# Mutating a nanobody against a ribbon-helix-helix protein

The starting design is a 124-residue nanobody (VHH) that sits against helices of a ribbon-helix-helix domain-containing protein from Hyphomicrobiales. The target sequence may be just one domain of that protein.

Target: MCRMFAHQPQSNYDSETRSIRLAGHSTSIRLENVFWTILEEMAAREGLSVGKFVTKLHDEVLEHHGELSNIASLLRCSCVIYVSNAGLDRNLTAPALIAAE

Starting nanobody: EVQLVESGGGLVRAGGSLRLSCAASLRVLRLLVIGMGWFRQDPGKEREFVAAISSSDGSTSYPDSVKGRFTISKDNARNAVYLQMNNLKPEDTAVYYCAVRLFFFSPLSEFSYWGQGTQVTVSS

The predicted pose of the binder on its target:
């Protein structure tokens, strides 16, 4: 058992492939696990499964811009924007709880 | 289709105040808005920047012509933006437009979507 590396973080950098329906077709999308975790949070805020959330995001982007050449890139960048927008609220939750005292 | 709906415009005397509101009808893309702002335009002139607010850190920007008199704010839960306009002057008379910036859909310096505008008239 190679346990000298047991304390190294590995799950967030490791990739997972998921099958997502895009424009009526099953599409395989490979992302690092940290992005799947963020997409699941985004989907939960919208009351959607992650698969349906990705489908709706893809469709809304296409509806507005007509094409999308790299869904994985869109999803990763969307995660960065979301965390940037929402991360301040997460960091302020503890100070907000303290302030409510 | 994206719609931005402004409200709160009208006629006011010089020295008065108005509060403009804007709500965007974005679906899941609402999570990806990186900025909101207000512009104004006199007939026959270019649109003038009035105020902007960043979605990520809430930082604001104003030109000197309105700094200290106008305040932009946002409500993340409603995906809405507001413009509090105090000490209004006749030169503030214009059509005021709400705008939003989406990261992927315009040059990074440009707003992607615009409202239909609301008239603000400041009488002497």
């Amino acid at each position: 058992m190679c346990r000298m590396f047991a304390h190294q973080p590995q799950s967030n950098y490791d990739s997972e492939t998921r099958s997502i329906r895009l424009a009526g077709h099953s599409t395989s999308i490979r992302l690092e696990n940290v992005f799947w975790t963020i997409l699941e949070e985004m989907a939960a805020r919208e009351g959607l499964s992650v698969g349906k959330f990705v489908t709706k995001l893809h469709d809304e982007v296409l509806e507005h811009h007509g094409e999308l050449s790299n869904i994985a890139s869109l999803l990763r960048c969307s995660c960065v924007i979301y965390v940037s927008n929402a991360g301040l609220d997460r960091n302020l939750t503890a100070p907000a709880l303290i302030a409510a005292e | 289709e994206v719609q931005l709906v402004e409200s709160g415009g009208g006629l006011v005397r010089a020295g008065g105040s108005l509060r403009l509101s804007c709500a965007a009808s974005l679906r899941v893309l609402r999570l990806l808005v990186i900025g909101m702002g207000w512009f104004r335009q006199d007939p026959g002139k270019e649109r003038e920047f009035v105020a902007a607010i960043s979605s990520s850190d809430g930082s604001t920007s104003y030109p000197d012509s309105v700094k200290g008199r106008f305040t932009i704010s946002k409500d993340n839960a409603r995906n809405a933006v507001y413009l509090q306009m105090n000490n209004l002057k006749p030169e503030d008379t214009a059509v005021y437009y709400c705008a939003v910036r989406l990261f992927f859909f315009s040059p990074l310096s440009e707003f992607s979507y615009w409202g239909q505008g609301t008239q603000v008239t400041v009488s002497s």

Numbering runs sequentially along each chain, with no antibody scheme. All structures and outcomes here are computational predictions, not assay results.

CDR1 makes most of the contacts. Its Arg27 forms salt bridges with target Glu60 and Glu63, and its Arg30 with target Glu46. Val28, Leu31, Leu32 and Ile34 cover a largely hydrophobic surface that includes target Met42, Phe53, Leu57, Ile81 and Tyr82. CDR3 adds Phe103, Phe104, Phe105 and Tyr113, which between them reach from target Ile81 to His64.

Each candidate is built on and compared with the template, meaning the best design so far.

## 1. Tyr113Leu

In silico, Tyr113Leu should sharply lower affinity for the target. In the template, this CDR3 tyrosine packs against target His64 and hydrogen-bonds to it. Leucine has neither the ring nor the hydroxyl, so either loss could matter. The candidate has no reliable pose in which to check, and the template stays.

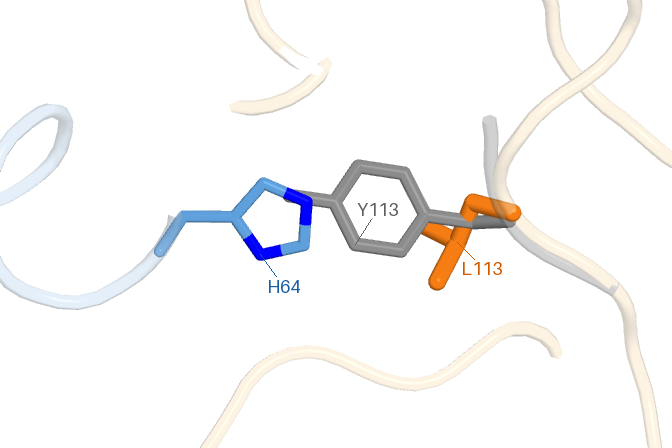
Tyr113Leu overlaid on the template's pose near target His64, with the old side chain gray, the new one orange and target residues blue. Dashes in these pictures mark polar contacts in a single prediction; some don't hold up in repeat predictions, and the text doesn't count them.

## 2. Leu32Ile + Phe103Leu

Relative to the template, Leu32Ile + Phe103Leu makes the predicted interaction much weaker. Leu32 in CDR1 rests on target Ser78 and Ile81, and Phe103 in CDR3 also lies against Ile81. Both replacements stay hydrophobic but change shape, and the model no longer places the binder with confidence. This pair alone cannot tell us which mutation is responsible.

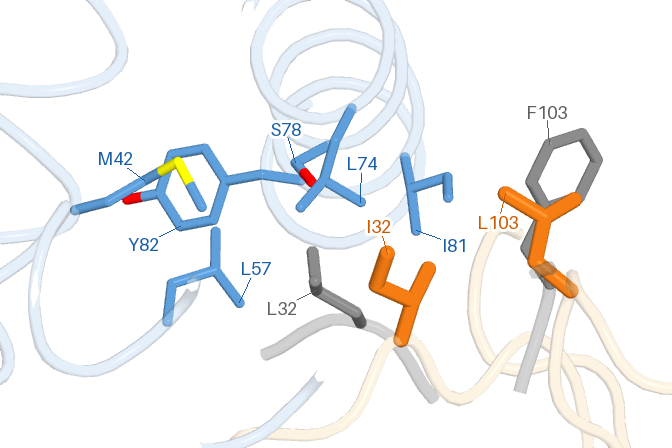
Leu32Ile + Phe103Leu overlaid on the template's pose, with target residues including Leu74, Ser78 and Ile81.

## 3. Leu32Ile

The binder is changed by Leu32Ile alone, and what follows is a severe impairment of modelled binding. Again no dependable pose emerges, so this mutation is enough for a collapse without Phe103Leu. Isoleucine is the same size as leucine but branches next to the backbone. I would infer that the site by target Ser78 and Ile81 is sensitive to shape.

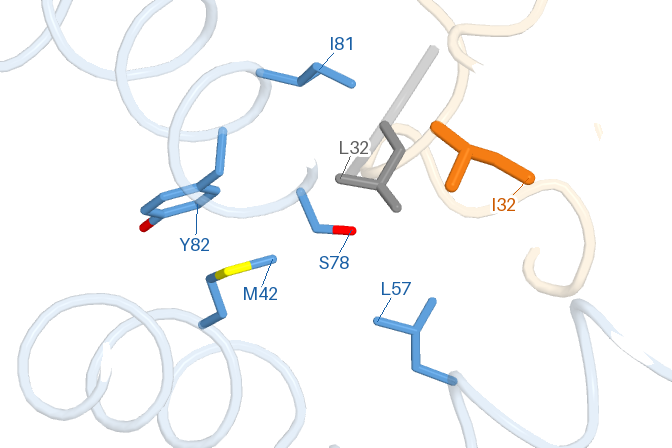
Leu32Ile overlaid on the template's pose, among target Met42, Leu57, Ser78, Ile81 and Tyr82.

## 4. Tyr113His

It seems that Tyr113His, placed in the template, is strongly unfavorable to predicted binding. Histidine is aromatic and can hydrogen-bond, yet the binder's placement becomes uncertain. Perhaps the smaller ring cannot both pack against target His64 and reach it for a hydrogen bond as tyrosine does.

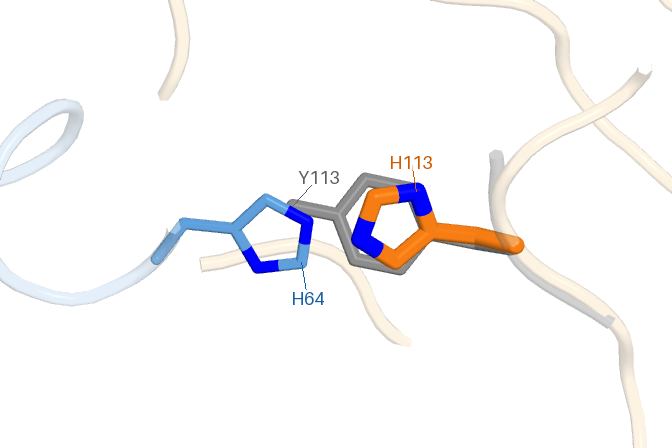
Tyr113His overlaid on the template's pose beside target His64.

## 5. Tyr113Asp

Computationally, Tyr113Asp should reduce affinity by a wide margin. Aspartate could in principle accept a hydrogen bond from target His64, but it is short, charged and has no ring to pack. It yields no trustworthy pose. As with leucine and histidine, the likely problem is losing tyrosine's combination of reach and flat surface.

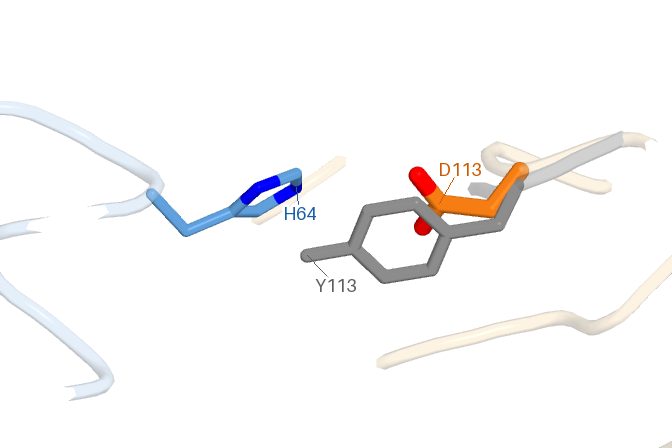
Tyr113Asp superimposed on the template's pose next to target His64.

## 6. Leu26Ile + Leu32Phe

Compared with the template, Leu26Ile + Leu32Phe gives a far weaker modelled interaction. Leu26 in CDR1 only grazes target Glu60, whereas Leu32 is packed against target Ser78 and Ile81. A bulky ring at 32 is my first suspect, given the isoleucine result. Without a settled pose or a separate test, though, Leu26Ile cannot be cleared.

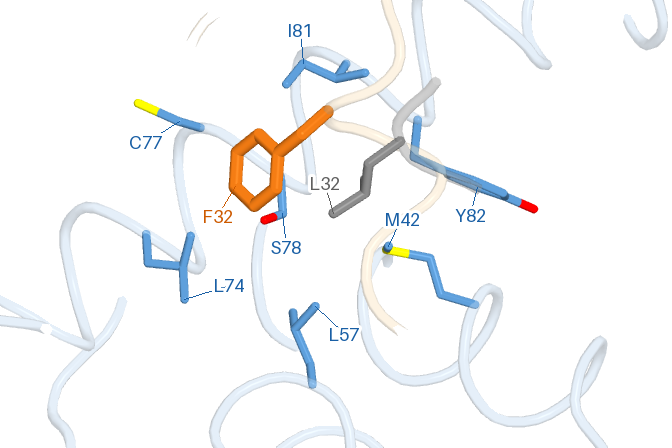
Leu32Phe overlaid on the template's pose, with target residues including Leu57, Ser78, Ile81 and Tyr82.

## 7. Leu32Asn

With Leu32Asn, the predicted consequence is a large loss of binding. Asparagine roughly resembles leucine in outline, but brings a polar amide to the packing site on target Ser78 and Ile81. The model finds no convincing arrangement. Read alongside isoleucine, this suggests that position 32 needs both leucine's shape and its nonpolar character.

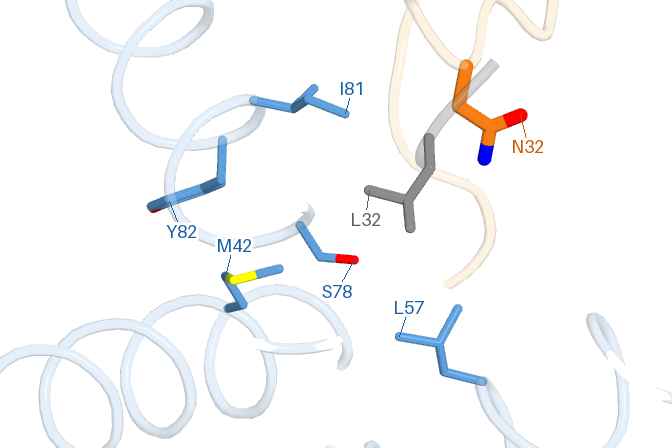
Leu32Asn with target Met42, Leu57, Ser78, Ile81 and Tyr82.

## 8. Leu29Tyr + Leu31Phe

In the template, Leu29Tyr + Leu31Phe appears highly unfavorable to computed binding. Leu29 packs against target Glu60 and makes a backbone hydrogen bond to it. Leu31 contacts target Met42, Glu46, Phe53 and Tyr82, with a backbone hydrogen bond to Asn85. Two new rings might crowd CDR1, but the pose is unresolved and neither mutation is isolated. The starting design is still the template.

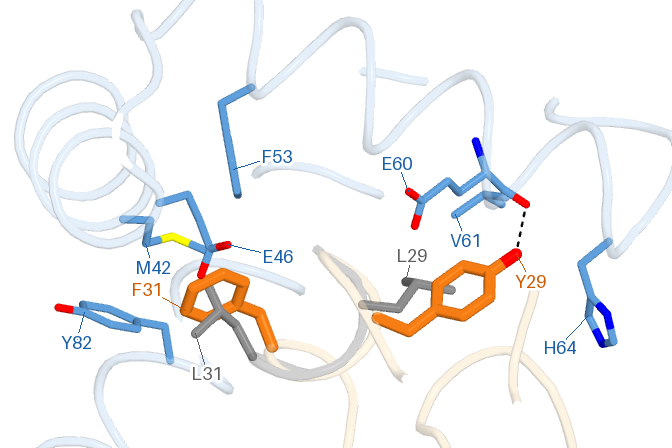
Leu29Tyr + Leu31Phe with target residues including Met42, Glu46, Phe53, Glu60 and His64.

## 9. Leu31Tyr + Ser56Met

In silico, Leu31Tyr + Ser56Met should raise affinity. Tyr31 keeps leucine's four packing partners and adds a hydrogen bond to target Glu46, although the backbone bond to Asn85 goes. A ring with a polar tip plausibly suits this hydrophobic site edged by an acid. In CDR2, Ser56 only brushes target Ser84, Asn85 and Leu88, while the longer, nonpolar Met56 packs on Ile81.

Elsewhere, binder Val28 gains packing on target Glu60, and Leu29 on Val61 and His64. Binder Leu32 leaves target Ile81, and Arg27 and Val33 lose their backbone bonds to target Glu60 and Asn85, respectively. The credit cannot be divided between the mutations, and both go into the new template.

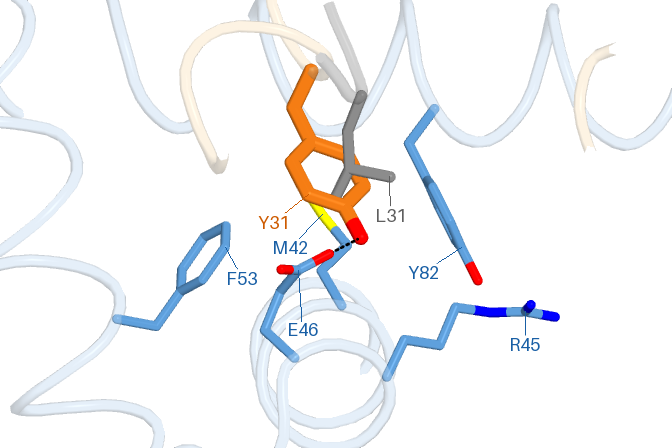
Leu31Tyr among target Met42, Arg45, Glu46, Phe53 and Tyr82.

## 10. Tyr113Asp

Relative to the updated template, Tyr113Asp makes the predicted interaction much weaker. Tyr113 still packs on and hydrogen-bonds to target His64 in this background, and aspartate again leaves the binding mode undefined. The CDR1 and CDR2 mutations apparently do not compensate.

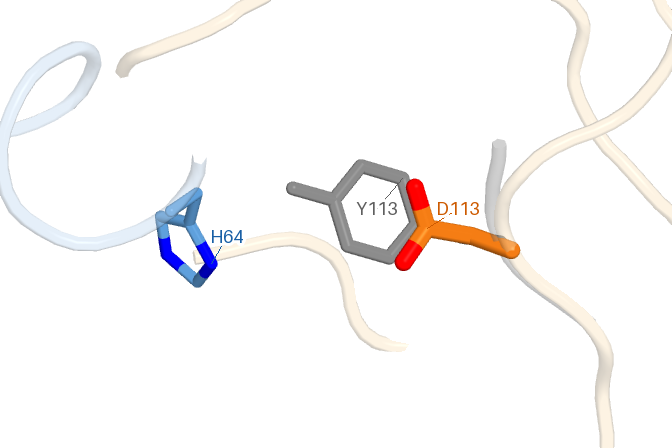
Tyr113Asp overlaid on the updated template's pose at target His64.

## 11. Ser55Ile

The binder is changed by Ser55Ile, with no net effect on modelled binding. Ser55 in CDR2 hardly reaches target Asn85 and Leu88. Isoleucine does pack against Asn85, and binder Phe105 picks up target His64. A hydrophobic group may simply gain little from lying against a polar amide. The template keeps serine.

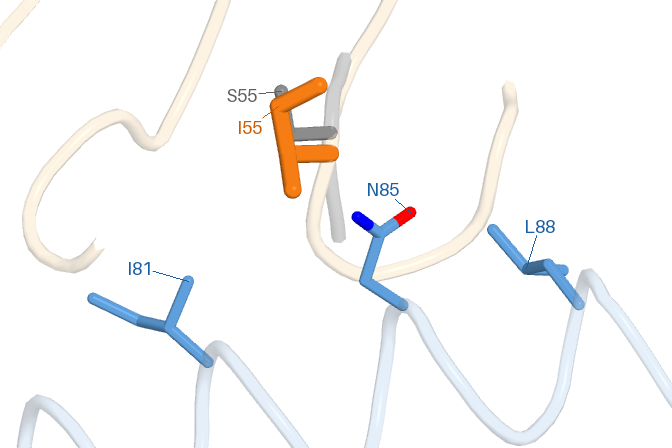
Ser55Ile near target Ile81, Asn85 and Leu88.

## 12. Val28Met

It seems that Val28Met is favorable to predicted binding. Methionine has the same partners as valine, target Phe53, Lys56, Leu57 and Glu60, and retains the backbone hydrogen bond to Glu60. Its longer, flexible chain may fill the space better, though the contacts alone do not establish that.

Binder framework residue Asn76 now touches target Asn85, and Phe105 gains target His65. Binder Leu29 loses its backbone bond to target Glu60, and Leu32 its packing on Ser78. Met28 is carried forward.

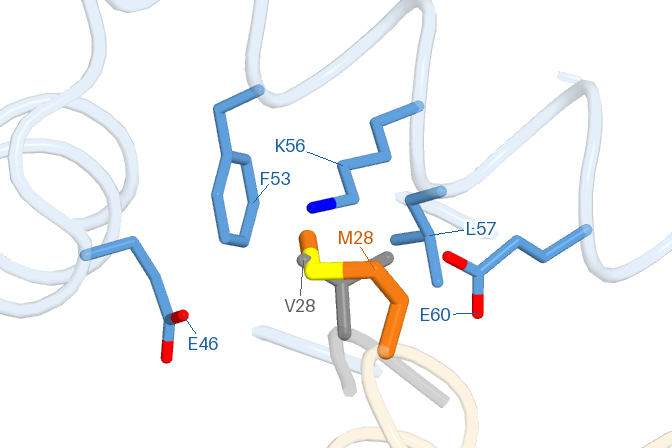
Val28Met with target Glu46, Phe53, Lys56, Leu57 and Glu60.

## 13. Phe103Val + Phe105Ser

By computation, Phe103Val + Phe105Ser should increase affinity. Phe103 now sits on target Cys77, and valine preserves that contact. Phe105 packs on target Val61, His64 and His65, whereas serine has no stable partner. Binder Leu32 regains target Ser78.

The direct contacts do not explain the gain. Removing two large rings might let CDR3 and the neighboring CDR1 settle better, but that is a guess, and neither mutation is tested alone. The pair enters the template.

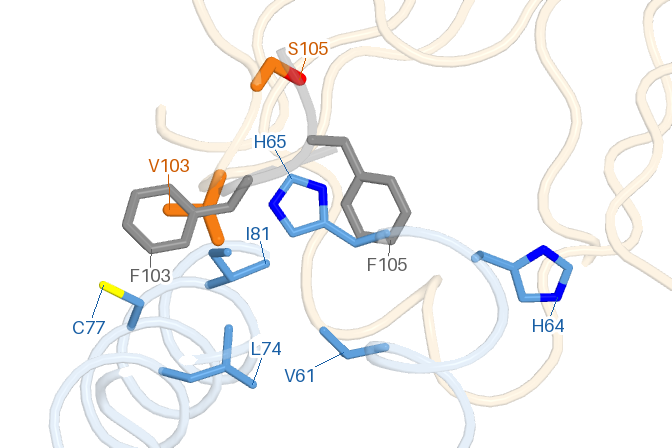
Phe103Val + Phe105Ser with target Val61, His64, His65, Leu74, Cys77 and Ile81.

## 14. Arg30Lys

Against the template, Arg30Lys makes the predicted interaction neither stronger nor weaker. Both CDR1 side chains form a salt bridge with target Glu46, suggesting that either long, positive residue will serve. Arginine stays.

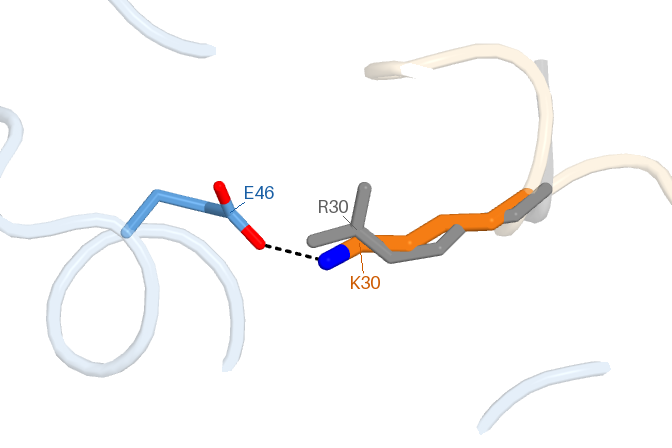
Arg30Lys beside target Glu46.

## 15. Ser109Gly + Ser112Ala

With Ser109Gly + Ser112Ala, the modelled result is essentially no change in binding. Neither CDR3 position holds a persistent target contact before or after, so removing the hydroxyls presumably costs the interface nothing. Neither mutation is adopted.

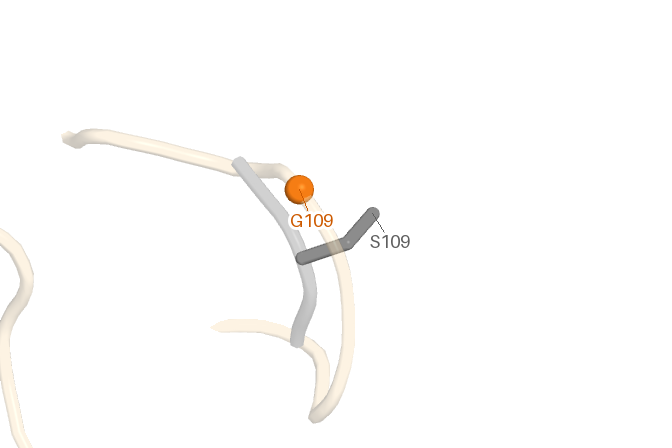
Ser109Gly, with the old binder overlaid on the new pose and no target residue near enough to draw.

## 16. Met28Val + Met56Gly

Placed in the template, Met28Val + Met56Gly looks very unfavorable to predicted binding. Val28 retains methionine's contacts and adds target Glu46, and binder Leu29 recovers its backbone bond to target Glu60. Gly56, however, loses target Ile81 and only skims Ser84 and Asn85.

Reversing candidate 12 probably contributes, and so may the lost hydrophobic packing at 56, but their shares are unknown. The template keeps both methionines.

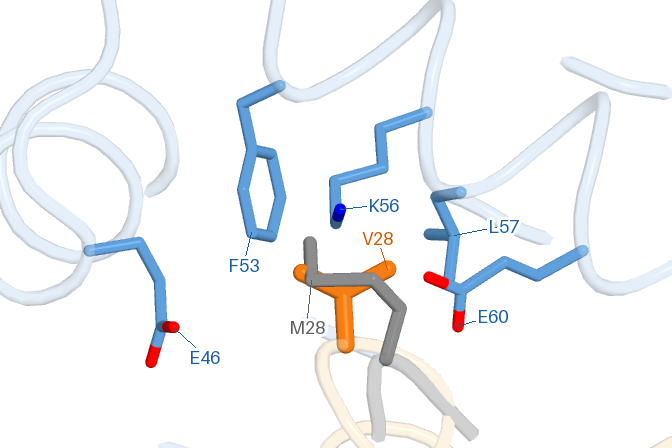
Met28Val with target Glu46, Phe53, Lys56, Leu57 and Glu60.

## 17. Ser112Ala

In silico, Ser112Ala alone should leave affinity about where it is. Neither serine nor alanine engages the target consistently, in agreement with candidate 15. The template is unchanged.

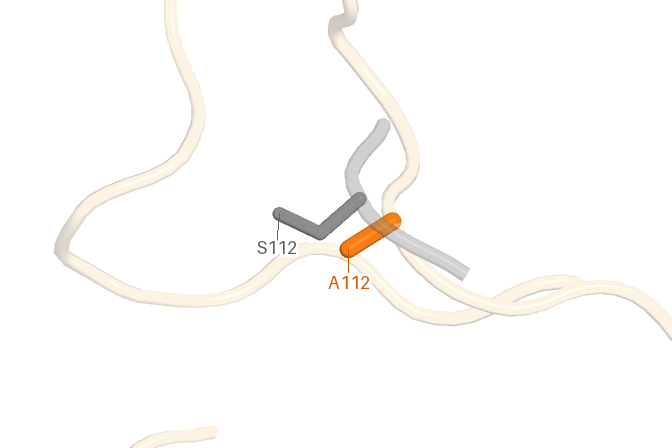
Ser112Ala, with no target residue close enough to show.

## The resulting design and what this target wants

The best design is candidate 13, which carries Val28Met + Leu31Tyr + Ser56Met + Phe103Val + Phe105Ser. It has a confidently modelled interface and is predicted to bind far better than the start.

Final nanobody: EVQLVESGGGLVRAGGSLRLSCAASLRMLRYLVIGMGWFRQDPGKEREFVAAISSMDGSTSYPDSVKGRFTISKDNARNAVYLQMNNLKPEDTAVYYCAVRLVFSSPLSEFSYWGQGTQVTVSS

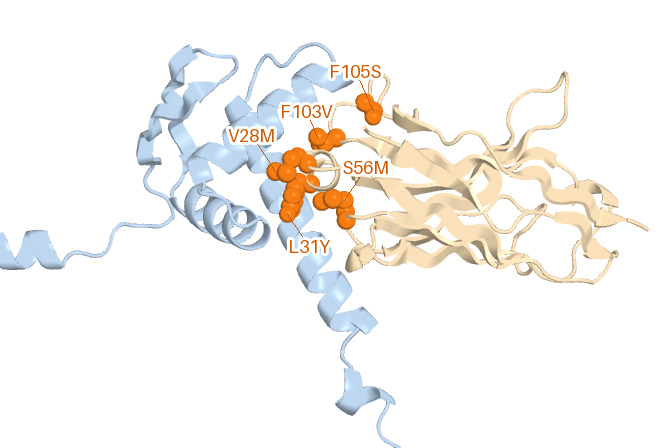
The whole final complex, with the target pale blue, the binder pale orange and side chains that differ from the start as orange spheres.

The predictions favor a CDR1 with well-fitted hydrophobic side chains and positive charges alongside. That means methionine at 28 against target Phe53 and Leu57, and leucine at 32, which ends up on target Leu57, Leu74 and Ser78. Binder Leu29 covers target Val61 and His64. Arg27 pairs with target Glu60 and Glu63, while arginine or lysine at 30 serves target Glu46.

Tyr31, packing and hydrogen-bonding at target Glu46, is favored together with Met56, which joins Ile34 on target Ile81. In CDR3, the smaller Val103 and Ser105 are favored as a pair, with Phe104 on target Val61, His65 and Leu74. From the framework, Val2 touches target His64 and Asn76 hydrogen-bonds to target Asp89.

The models argue against isoleucine or asparagine at 32, and against the pairs Leu26Ile + Leu32Phe, Leu29Tyr + Leu31Phe and Met28Val + Met56Gly. Keeping Tyr113 is also prudent: it is not among the final contacts, but every replacement in earlier templates greatly weakens predicted binding. The mutations tried at 55, 109 and 112 make little computed difference, so the predictions point to the fit of CDR1 and its neighbors as the place to concentrate.